Researcher: The target is a carrier domain-containing protein from Chromobacterium: MTNEKTISTTPPQAGGAPQAKAANPRQWLHGRLRQLLAEDGELNPTENLMYYGLDSLRLMTLAAELNARGIPVRTEELSRSPTLADWEALLDARQADA

The starting binder is an antibody Fv: VH: QVQLQQPGTDLVKPGASVKLSCKASGYTSKKMIIHWVKQRPGQGLEWIGNIRLGTGKTNQNEKFKNKATLTVDKSSSTAYMHLSSLTSEDSAVYYCAIPGFPPEYWGQGTTLTVSS VL: DIVMTQSQKFMSTSVGDRVSVTCKASQNVNGFLAWYQQKPGQSPKALIYSASYRASGVPDRFTGSGSGTDFTLTISDVQSEDLTEYFCEQALSSPYTFGGGTKLEIK

In silico complex, binder last:
């Protein structure tokens, strides 16, 4: 597992074994968002995360981390509707496809 | 549902200072970020910086580091921008805005005129 | 700083036309490109975000395209209310920067 400070923004290289799927991607996402936004409480699942300080660089970091954990997403998919509820639906769909 | 209230105009003399306000109302959060943007007549928009309402933590364009100081009154959800050593180059409309994809909430802007 | 260039300050068009406004970034902005409309005396209004997504309530005649450093706002079937000013913005990283604007005028 890469150190969070050095997590690559590049998806895993072709020809290697894919990363194992995250055991609990929703739980990981909740925890990671609280870290990035310095938020201790529950996040409102339908509210725009940009209001809480999410920015483009943090969004790119999340996309890279999700890919490294075996959940393929693109940054534009996250930026289209940056809410916890919509991201959870996206994560669910990408796990179902795998 | 968020509204950003800014005074409409302010007239000041060269060399003076002014403190512009942006009051957030409706649904607000101490985590919310307020951006400040400058627009001179016939010019494009310039990002000045932003500030988090609950902490006062700022991120600021280096171009404005000696001109603008961003603060908040945490209890009233009001962001302030102090402009110092005013010159005619500071005559502009100053907007506050909430970040987003896209930024959906803009104040109506304060027109600052610096005139001798 | 990332410089955003709109090479045409003015463009002439007619109601019903198709017009394209261009914007060039000095470096890759990873698709974090927004387009704004601004009418005289009003605050900017977001039209497009992430290069190609329309903001809520924006008519289908506004489309955004491009990637990397080259971006285009296309207005099909231009309406009289569209004869105003348009700005691009990179939203990748601070300092966030804007193009100088393109004003659409009646031909």
């Amino acid at each position: 597992m890469t150190n969070e400070k050095t997590i690559s923004t590049t998806p895993p290289q072709a020809g290697g074994a894919p990363q194992a799927k995250a055991a609990n991607p929703r739980q990981w996402l909740h925890g990671r968002l609280r870290q990035l936004l310095a938020e201790d409480g529950e996040l409102n699942p339908t509210e725009n995360l940009m209001y809480y300080g999410l920015d483009s660089l943090r969004l790119m970091t999340l996309a890279a981390e999700l890919n490294a954990r075996g959940i393929p997403v693109r940054t534009e998919e996250l930026s289209r509707s940056p809410t916890l509820a919509d991201w959870e639906a996206l994560l669910d769909a990408r796990q179902a496809d795998a | 549902q968020v509204q950003l209230q800014q005074p409409g105009t302010d007239l000041v003399k060269p060399g003076a200072s002014v403190k512009l306000s942006c009051k957030a109302s409706g649904y607000t959060s101490k985590k919310m970020i307020i951006h400040w943007v400058k627009q001179r007549p016939g010019q494009g928009l310039e990002w000045i910086g932003n500030i988090r309402l609950g902490t006062g933590k700022t991120n600021q364009n280096e171009k404005f580091k000696n001109k603008a100081t961003l603060t908040v009154d945490k209890s009233s959800s009001t962001a302030y921008m102090h402009l110092s050593s005013l010159t005619s180059e500071d005559s502009a409309v100053y907007y506050c805005a909430i970040p987003g994809f896209p930024p959906e909430y803009w104040g109506q802007g304060t027109t600052l005129t610096v005139s001798s | 700083d990332i410089v955003m260039t709109q090479s045409q300050k003015f463009m002439s068009t007619s109601v019903g036309d198709r017009v394209s406004v261009t914007c060039k970034a000095s470096q890759n902005v990873n698709g974090f490109l927004a387009w704004y409309q601004q009418k005289p005396g009003q605050s900017p209004k977001a039209l497009i975000y992430s290069a190609s997504y329309r903001a809520s309530g924006v008519p289908d005649r506004f489309t955004g395209s491009g990637s990397g450093t080259d971006f285009t706002l296309t207005i099909s079937d231009v309406q009289s209310e569209d004869l105003t000013e348009y700005f691009c913005e990179q939203a990748l990283s601070s300092p966030y920067t804007f193009g100088g604007g393109t004003k659409l005028e009646i031909k």

Where does it sit?

Modeller: The heavy chain covers the target's helical M50, Y51 and Y52 and nearby loops. The light chain meets two helical patches, S56 to M60 and T75 to R80. H: and L: mark the antibody chains, each numbered sequentially, and unprefixed residues are the target's. All structures and outcomes here are model predictions, untested by experiment.

Researcher: Do S to I at position L:50 and A to Q at L:91 make a better or a worse binder?

Modeller: A better one, by prediction, and this becomes the working design. In CDR-L2, L:I50 packs against S79, replacing serine's hydrogen bond. In CDR-L3, L:Q91 keeps the backbone hydrogen bond to S56, while L:N30 loses M60. Burying more surface at L:50 may help, but the two substitutions share the credit.

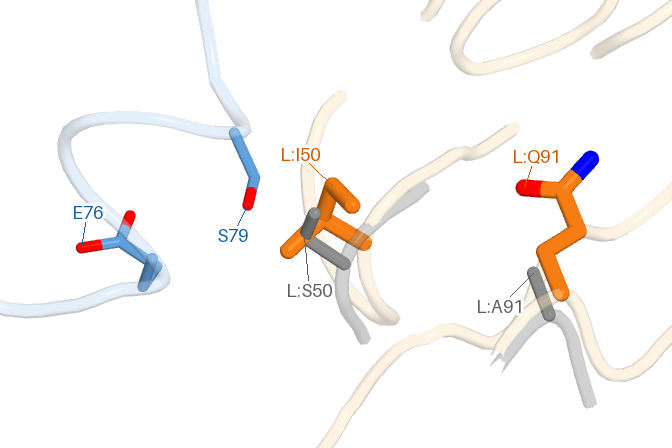
S to I at L:50 and A to Q at L:91 beside E76 and S79, with old side chains gray, new ones orange and target residues blue. Dashes in these pictures mark polar contacts in a single prediction; the description keeps to bonds found in a majority of the models.

Researcher: How would you classify G to R at H:100 with F to W at L:32?

Modeller: Strongly affinity-reducing in the model. In CDR-H3, H:R100 reaches N48, M50 and Y51, where glycine only grazed M50. In CDR-L1, L:W32 adds L59 to phenylalanine's S56, M60 and T75. However, framework residue L:Y49 loses its hydrogen bond to the R80 backbone, and H:K31 its salt bridge with E39. The extra bulk may disturb the fit.

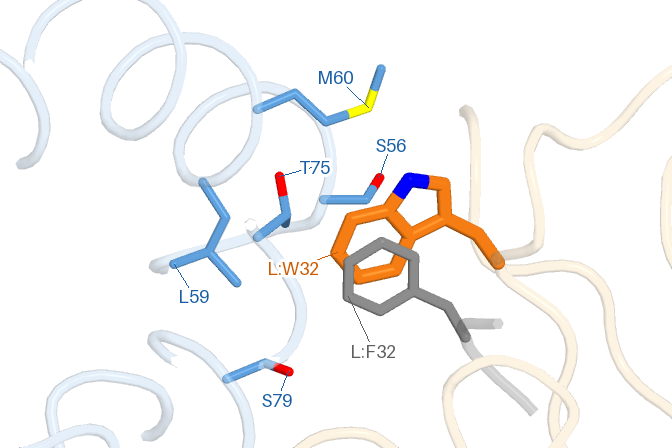
F to W at L:32, with S56, L59, M60, T75 and S79.

Researcher: With Y to M at H:105, I to Y at L:50, S to N at L:93 and Y to L at L:96, would binding stay the same?

Modeller: Yes, it is expected to stay about level. L:Y50 extends from S79 to T75 and E76, while H:M105 gives up packing with Y51. L:93 still only brushes L57, and L:96 loses a faint contact with D55. Gains and losses may cancel.

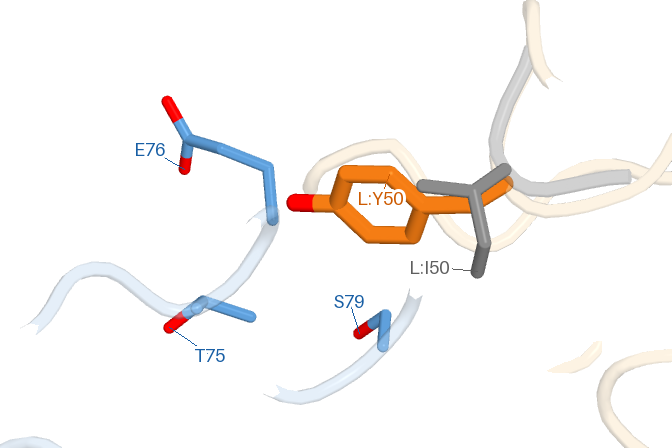
I to Y at L:50, with T75, E76 and S79.

Researcher: Does Y to F at H:105 alone improve affinity?

Modeller: No, predicted affinity is steady. Phenylalanine lies against Y51 as tyrosine does, so the hydroxyl seems dispensable.

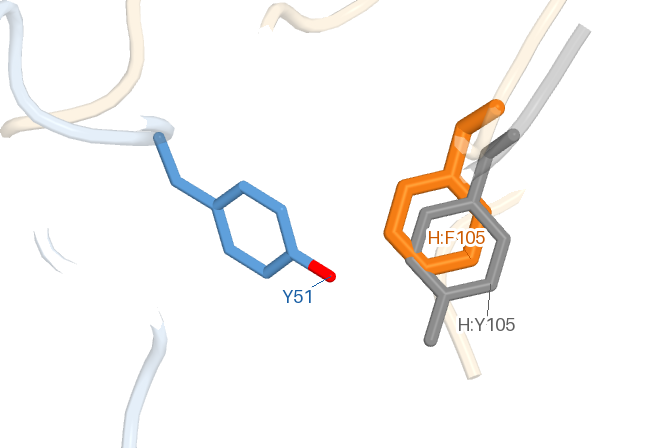
Y to F at H:105, with Y51.

Researcher: Is the binder better or worse with Y to W at H:27?

Modeller: Neither; it stays comparable in the model. This CDR-H1 ring moves from E47 to Y51, while H:M32 loses Y51, apparently an even trade.

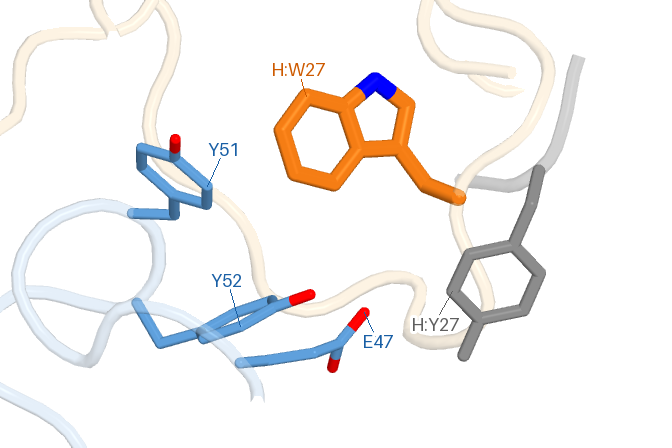
Y to W at H:27, with E47, Y51 and Y52.

Researcher: Classify the variant with Y to I at H:27, R to D at H:52, F to V at L:32 and Y to L at L:53.

Modeller: Affinity-reducing, by prediction, and the pose shifts. H:I27 leaves E47. In CDR-H2, H:D52 cannot donate arginine's hydrogen bond to the Y52 backbone. L:V32 keeps M60 but exchanges S56 and T75 for L57. L:L53 meets T75 and E76 but loses R80 and the hydrogen bond to E76. L:Y49 also leaves R80. No single cause can be separated out.

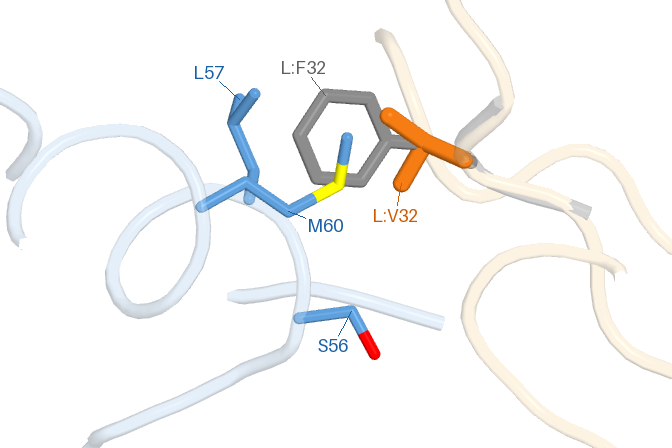
F to V at L:32, with S56, L57 and M60, the old binder overlaid on the new pose.

Researcher: Would binding be unchanged by F to Y at H:101, Y to N at L:49, I to A at L:50 and Y to F at L:96?

Modeller: No, it is predicted to fall sharply. H:Y101 keeps M50 and S79, exchanges L59 for N48 and P82, and hydrogen-bonds to the R80 backbone. But L:N49 loses R80 altogether, L:A50 scarcely reaches S79, and L:F96 has no stable contact. Shortening the two light-chain residues facing this helix plausibly costs more than the new bond returns.

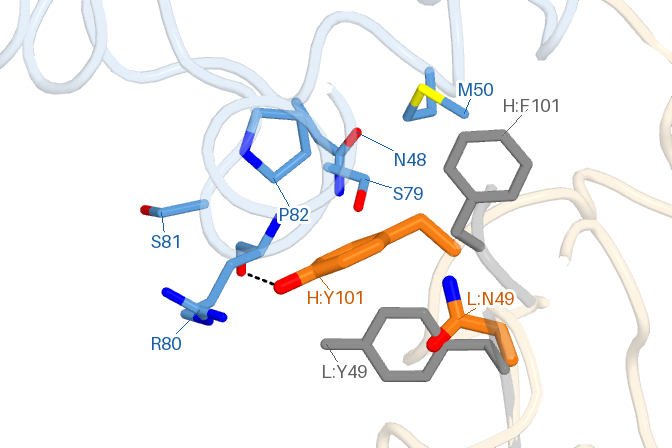
F to Y at H:101 and Y to N at L:49, with N48, M50 and S79 to P82, the old binder overlaid on the new pose.

Researcher: Is affinity improved by G to S at H:100 with I to P at L:50?

Modeller: No, computed affinity drops steeply. H:S100 loses glycine's faint touch on M50, and L:P50 hardly meets S79. The L:Y49 hydrogen bond goes too, as does L:F32 packing with T75. Proline restricts the backbone and may distort CDR-L2, though serine could contribute.

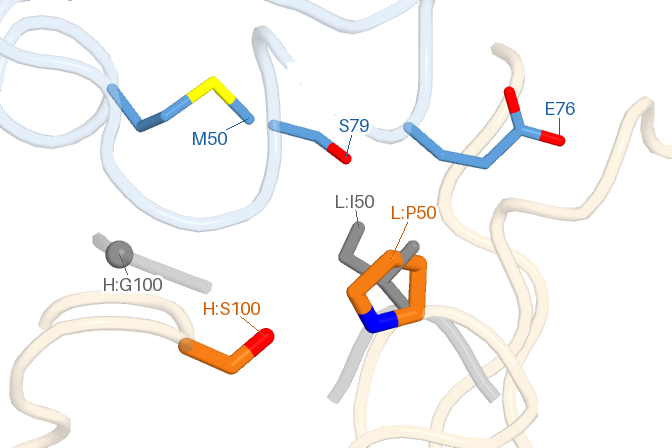
I to P at L:50 and G to S at H:100, with M50, E76 and S79.

Researcher: Does M to A at H:32 give a better or a worse binder?

Modeller: Neither, by prediction. Methionine rests against Y51 and Y52, whereas alanine only skims Y51, so that packing appears to contribute little.

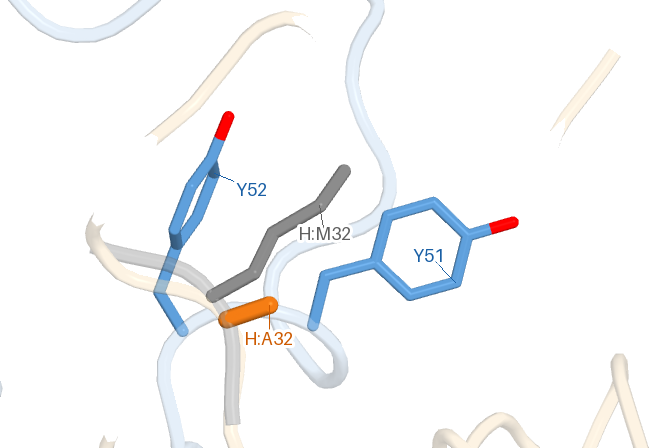
M to A at H:32, with Y51 and Y52.

Researcher: How do you class R to L at H:52, N to I at L:30, F to D at L:32 and I to L at L:50 together?

Modeller: Strongly affinity-reducing in the model, with no reliable pose from which to read new contacts. Leucine cannot make the side-chain hydrogen bond from H:52 to Y52, and aspartate puts a charge where a ring covered M60. Either could hurt, but the other two substitutions cannot be cleared.

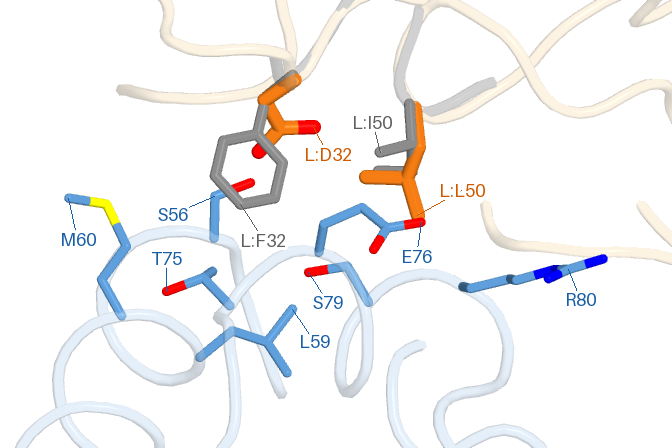
F to D at L:32 and I to L at L:50, overlaid on the earlier pose, with S56, L59, M60, T75, E76, S79 and R80.

Researcher: If I to G at H:33 were the only difference, would binding remain the same?

Modeller: Yes, roughly, in the model. Packing with G53 disappears, but the hydrogen bond to Y51 joins two backbones and survives without a side chain. H:R52 also takes over the E39 salt bridge from H:K31.

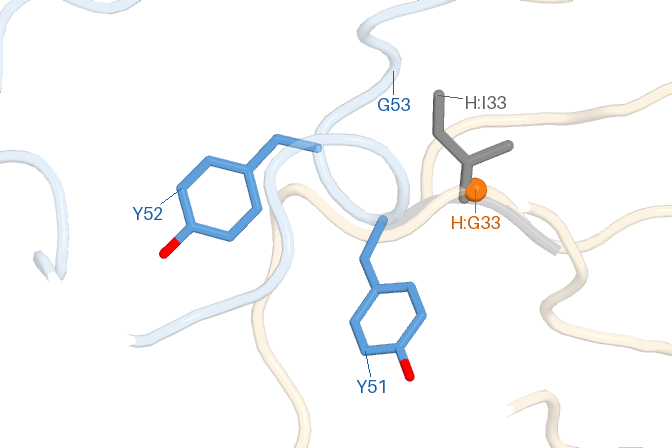
I to G at H:33, with Y51, Y52 and G53.

Researcher: Does F to H at L:32 improve affinity?

Modeller: No, predicted affinity drops greatly. Histidine keeps S56 and M60 and gains packing and a hydrogen bond at the L57 backbone, but loses T75, while L:Y49 comes off R80. As this substitution stands alone, I infer that phenylalanine's nonpolar ring bridges the two patches in a way the smaller, polar ring cannot.

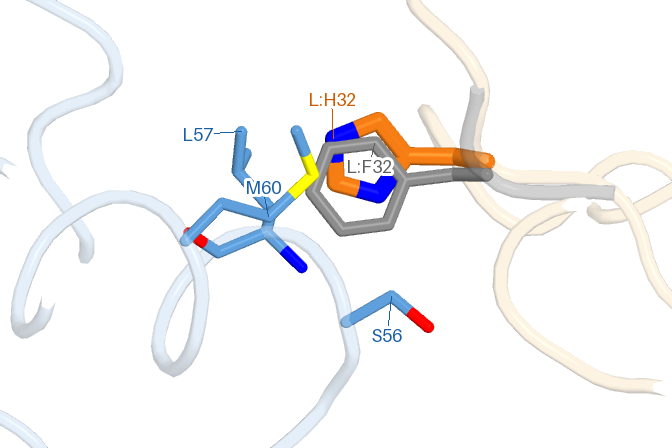
F to H at L:32, with S56, L57 and M60, the old binder overlaid on the new pose.

Researcher: Better or worse with Q to T at L:91?

Modeller: Neither; it is expected to stay comparable. The hydrogen bond to S56 comes from the binder's backbone, and threonine preserves it.

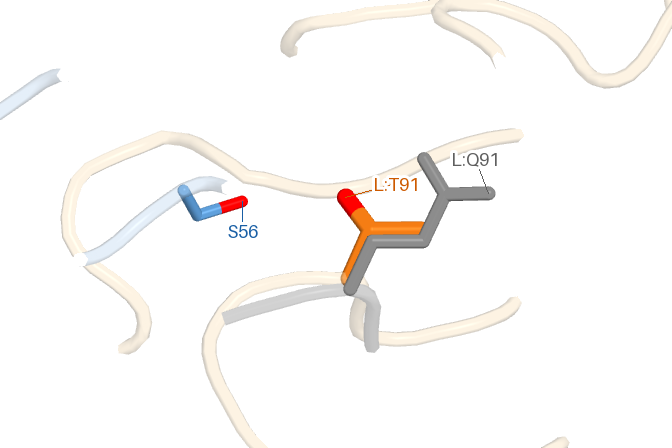
Q to T at L:91, with S56.

Researcher: How would you classify P to L at H:99?

Modeller: Affinity-enhancing, by prediction, so it joins the working design. Both residues only graze M50 and Y51, so direct contact does not explain the gain. Elsewhere, H:K31 gains L43 and a hydrogen bond to the E42 backbone, H:I33 gains Y52, and L:Y49 loses packing with R80. Removing proline may let CDR-H3 settle more comfortably.

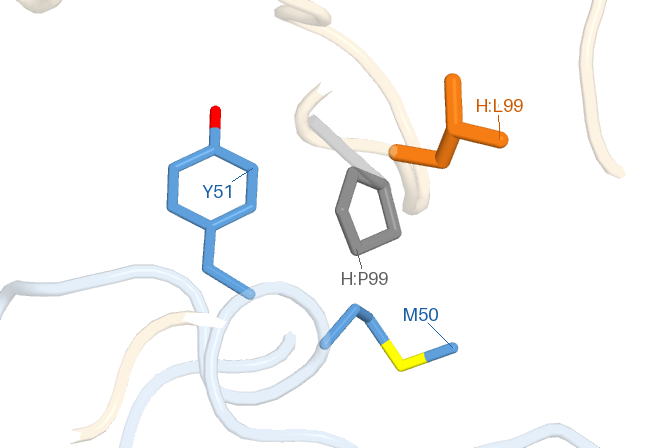
P to L at H:99, with M50 and Y51.

Researcher: Would binding hold with S to F at H:29, I to A at H:33, R to Y at H:52 and I to S at L:50?

Modeller: No, it is predicted to fall a long way, and the pose moves. H:F29 has no stable contact, and H:A33 loses Y51, Y52 and G53. H:Y52 hydrogen-bonds to D55 in place of arginine's bonds to the L37 and Y52 backbones. L:S50 exchanges packing with S79 and R80 for a hydrogen bond to S79. Since glycine is tolerated at H:33, I suspect the lost arginine more, though it is not isolated.

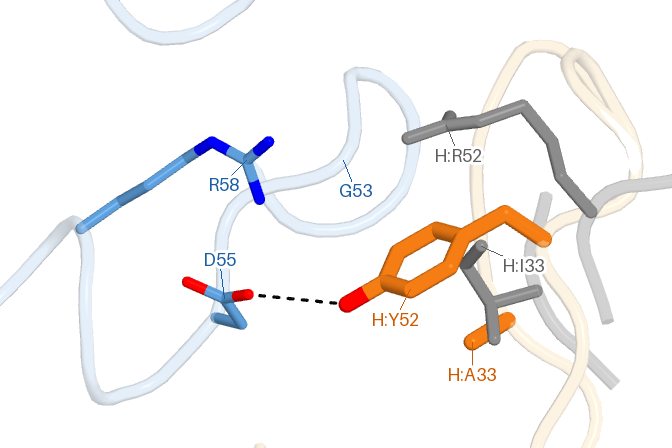
R to Y at H:52 and I to A at H:33, with G53, D55 and R58, the old binder overlaid on the new pose.

Researcher: Does affinity improve with G to A at H:100, I to Y at L:50, Y to F at L:53 and S to R at L:93?

Modeller: Yes, predicted affinity improves, and all four are kept. H:A100 sets a methyl against M50 and Y51, where glycine made little contact. L:Y50 spans T75, E76 and S79 instead of S79 and R80. L:F53 gives up the hydrogen bond to E76 but covers E76, S79 and R80, and L:Y49 regains packing with R80. L:R93 meets L57, as serine does. Broader aromatic cover of this helix may help, but L:Y50 also appears in a neutral variant, and no substitution earns the credit alone.

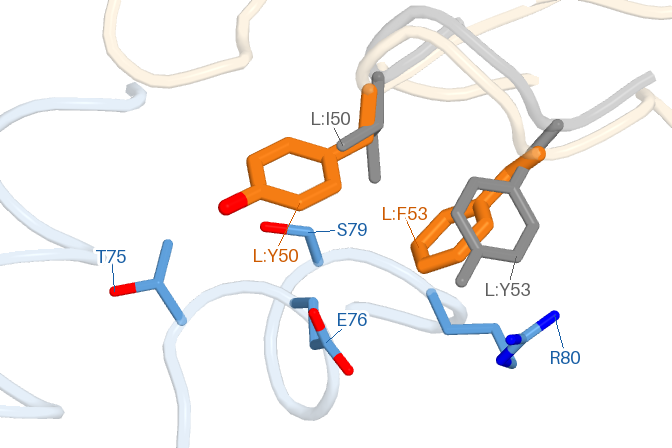
Y to F at L:53 and I to Y at L:50, with T75, E76, S79 and R80.

Researcher: Which design is best overall?

Modeller: That one, predicted to bind far better than the start, with a confidently modelled interface. It carries H:L99, H:A100, L:Y50, L:F53, L:Q91 and L:R93: VH: QVQLQQPGTDLVKPGASVKLSCKASGYTSKKMIIHWVKQRPGQGLEWIGNIRLGTGKTNQNEKFKNKATLTVDKSSSTAYMHLSSLTSEDSAVYYCAILAFPPEYWGQGTTLTVSS VL: DIVMTQSQKFMSTSVGDRVSVTCKASQNVNGFLAWYQQKPGQSPKALIYYASFRASGVPDRFTGSGSGTDFTLTISDVQSEDLTEYFCEQQLRSPYTFGGGTKLEIK

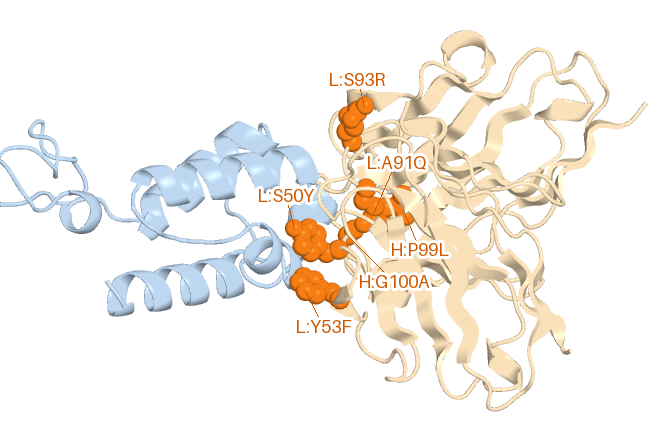
The final complex, with the target pale blue, the binder pale orange and side chains that differ from the start as orange spheres.

Researcher: What does this target want from a binder?

Modeller: The predictions favor phenylalanine at L:32, spanning S56, M60 and T75, and aromatic rings at L:49, L:50 and L:53 along the helix from T75 to R80. They favor keeping the L:Y49 hydrogen bond to R80, since every variant seen to lose it fares worse.

On the heavy chain, they favor arginine at H:52, reaching backbone oxygens and E39, leucine over proline at H:99, and, less certainly, alanine at H:100 and phenylalanine at H:101 against M50. H:33 and L:91 hydrogen-bond through their backbones and allow some side-chain freedom, while H:27, H:32 and H:105 also tolerate change.

They argue against histidine at L:32 and, on evidence from combined substitutions only, against other replacements there, proline or small residues at L:50, arginine or serine at H:100, and replacing H:R52 or L:Y49. Extra contacts do not seem to pay when they displace these anchors.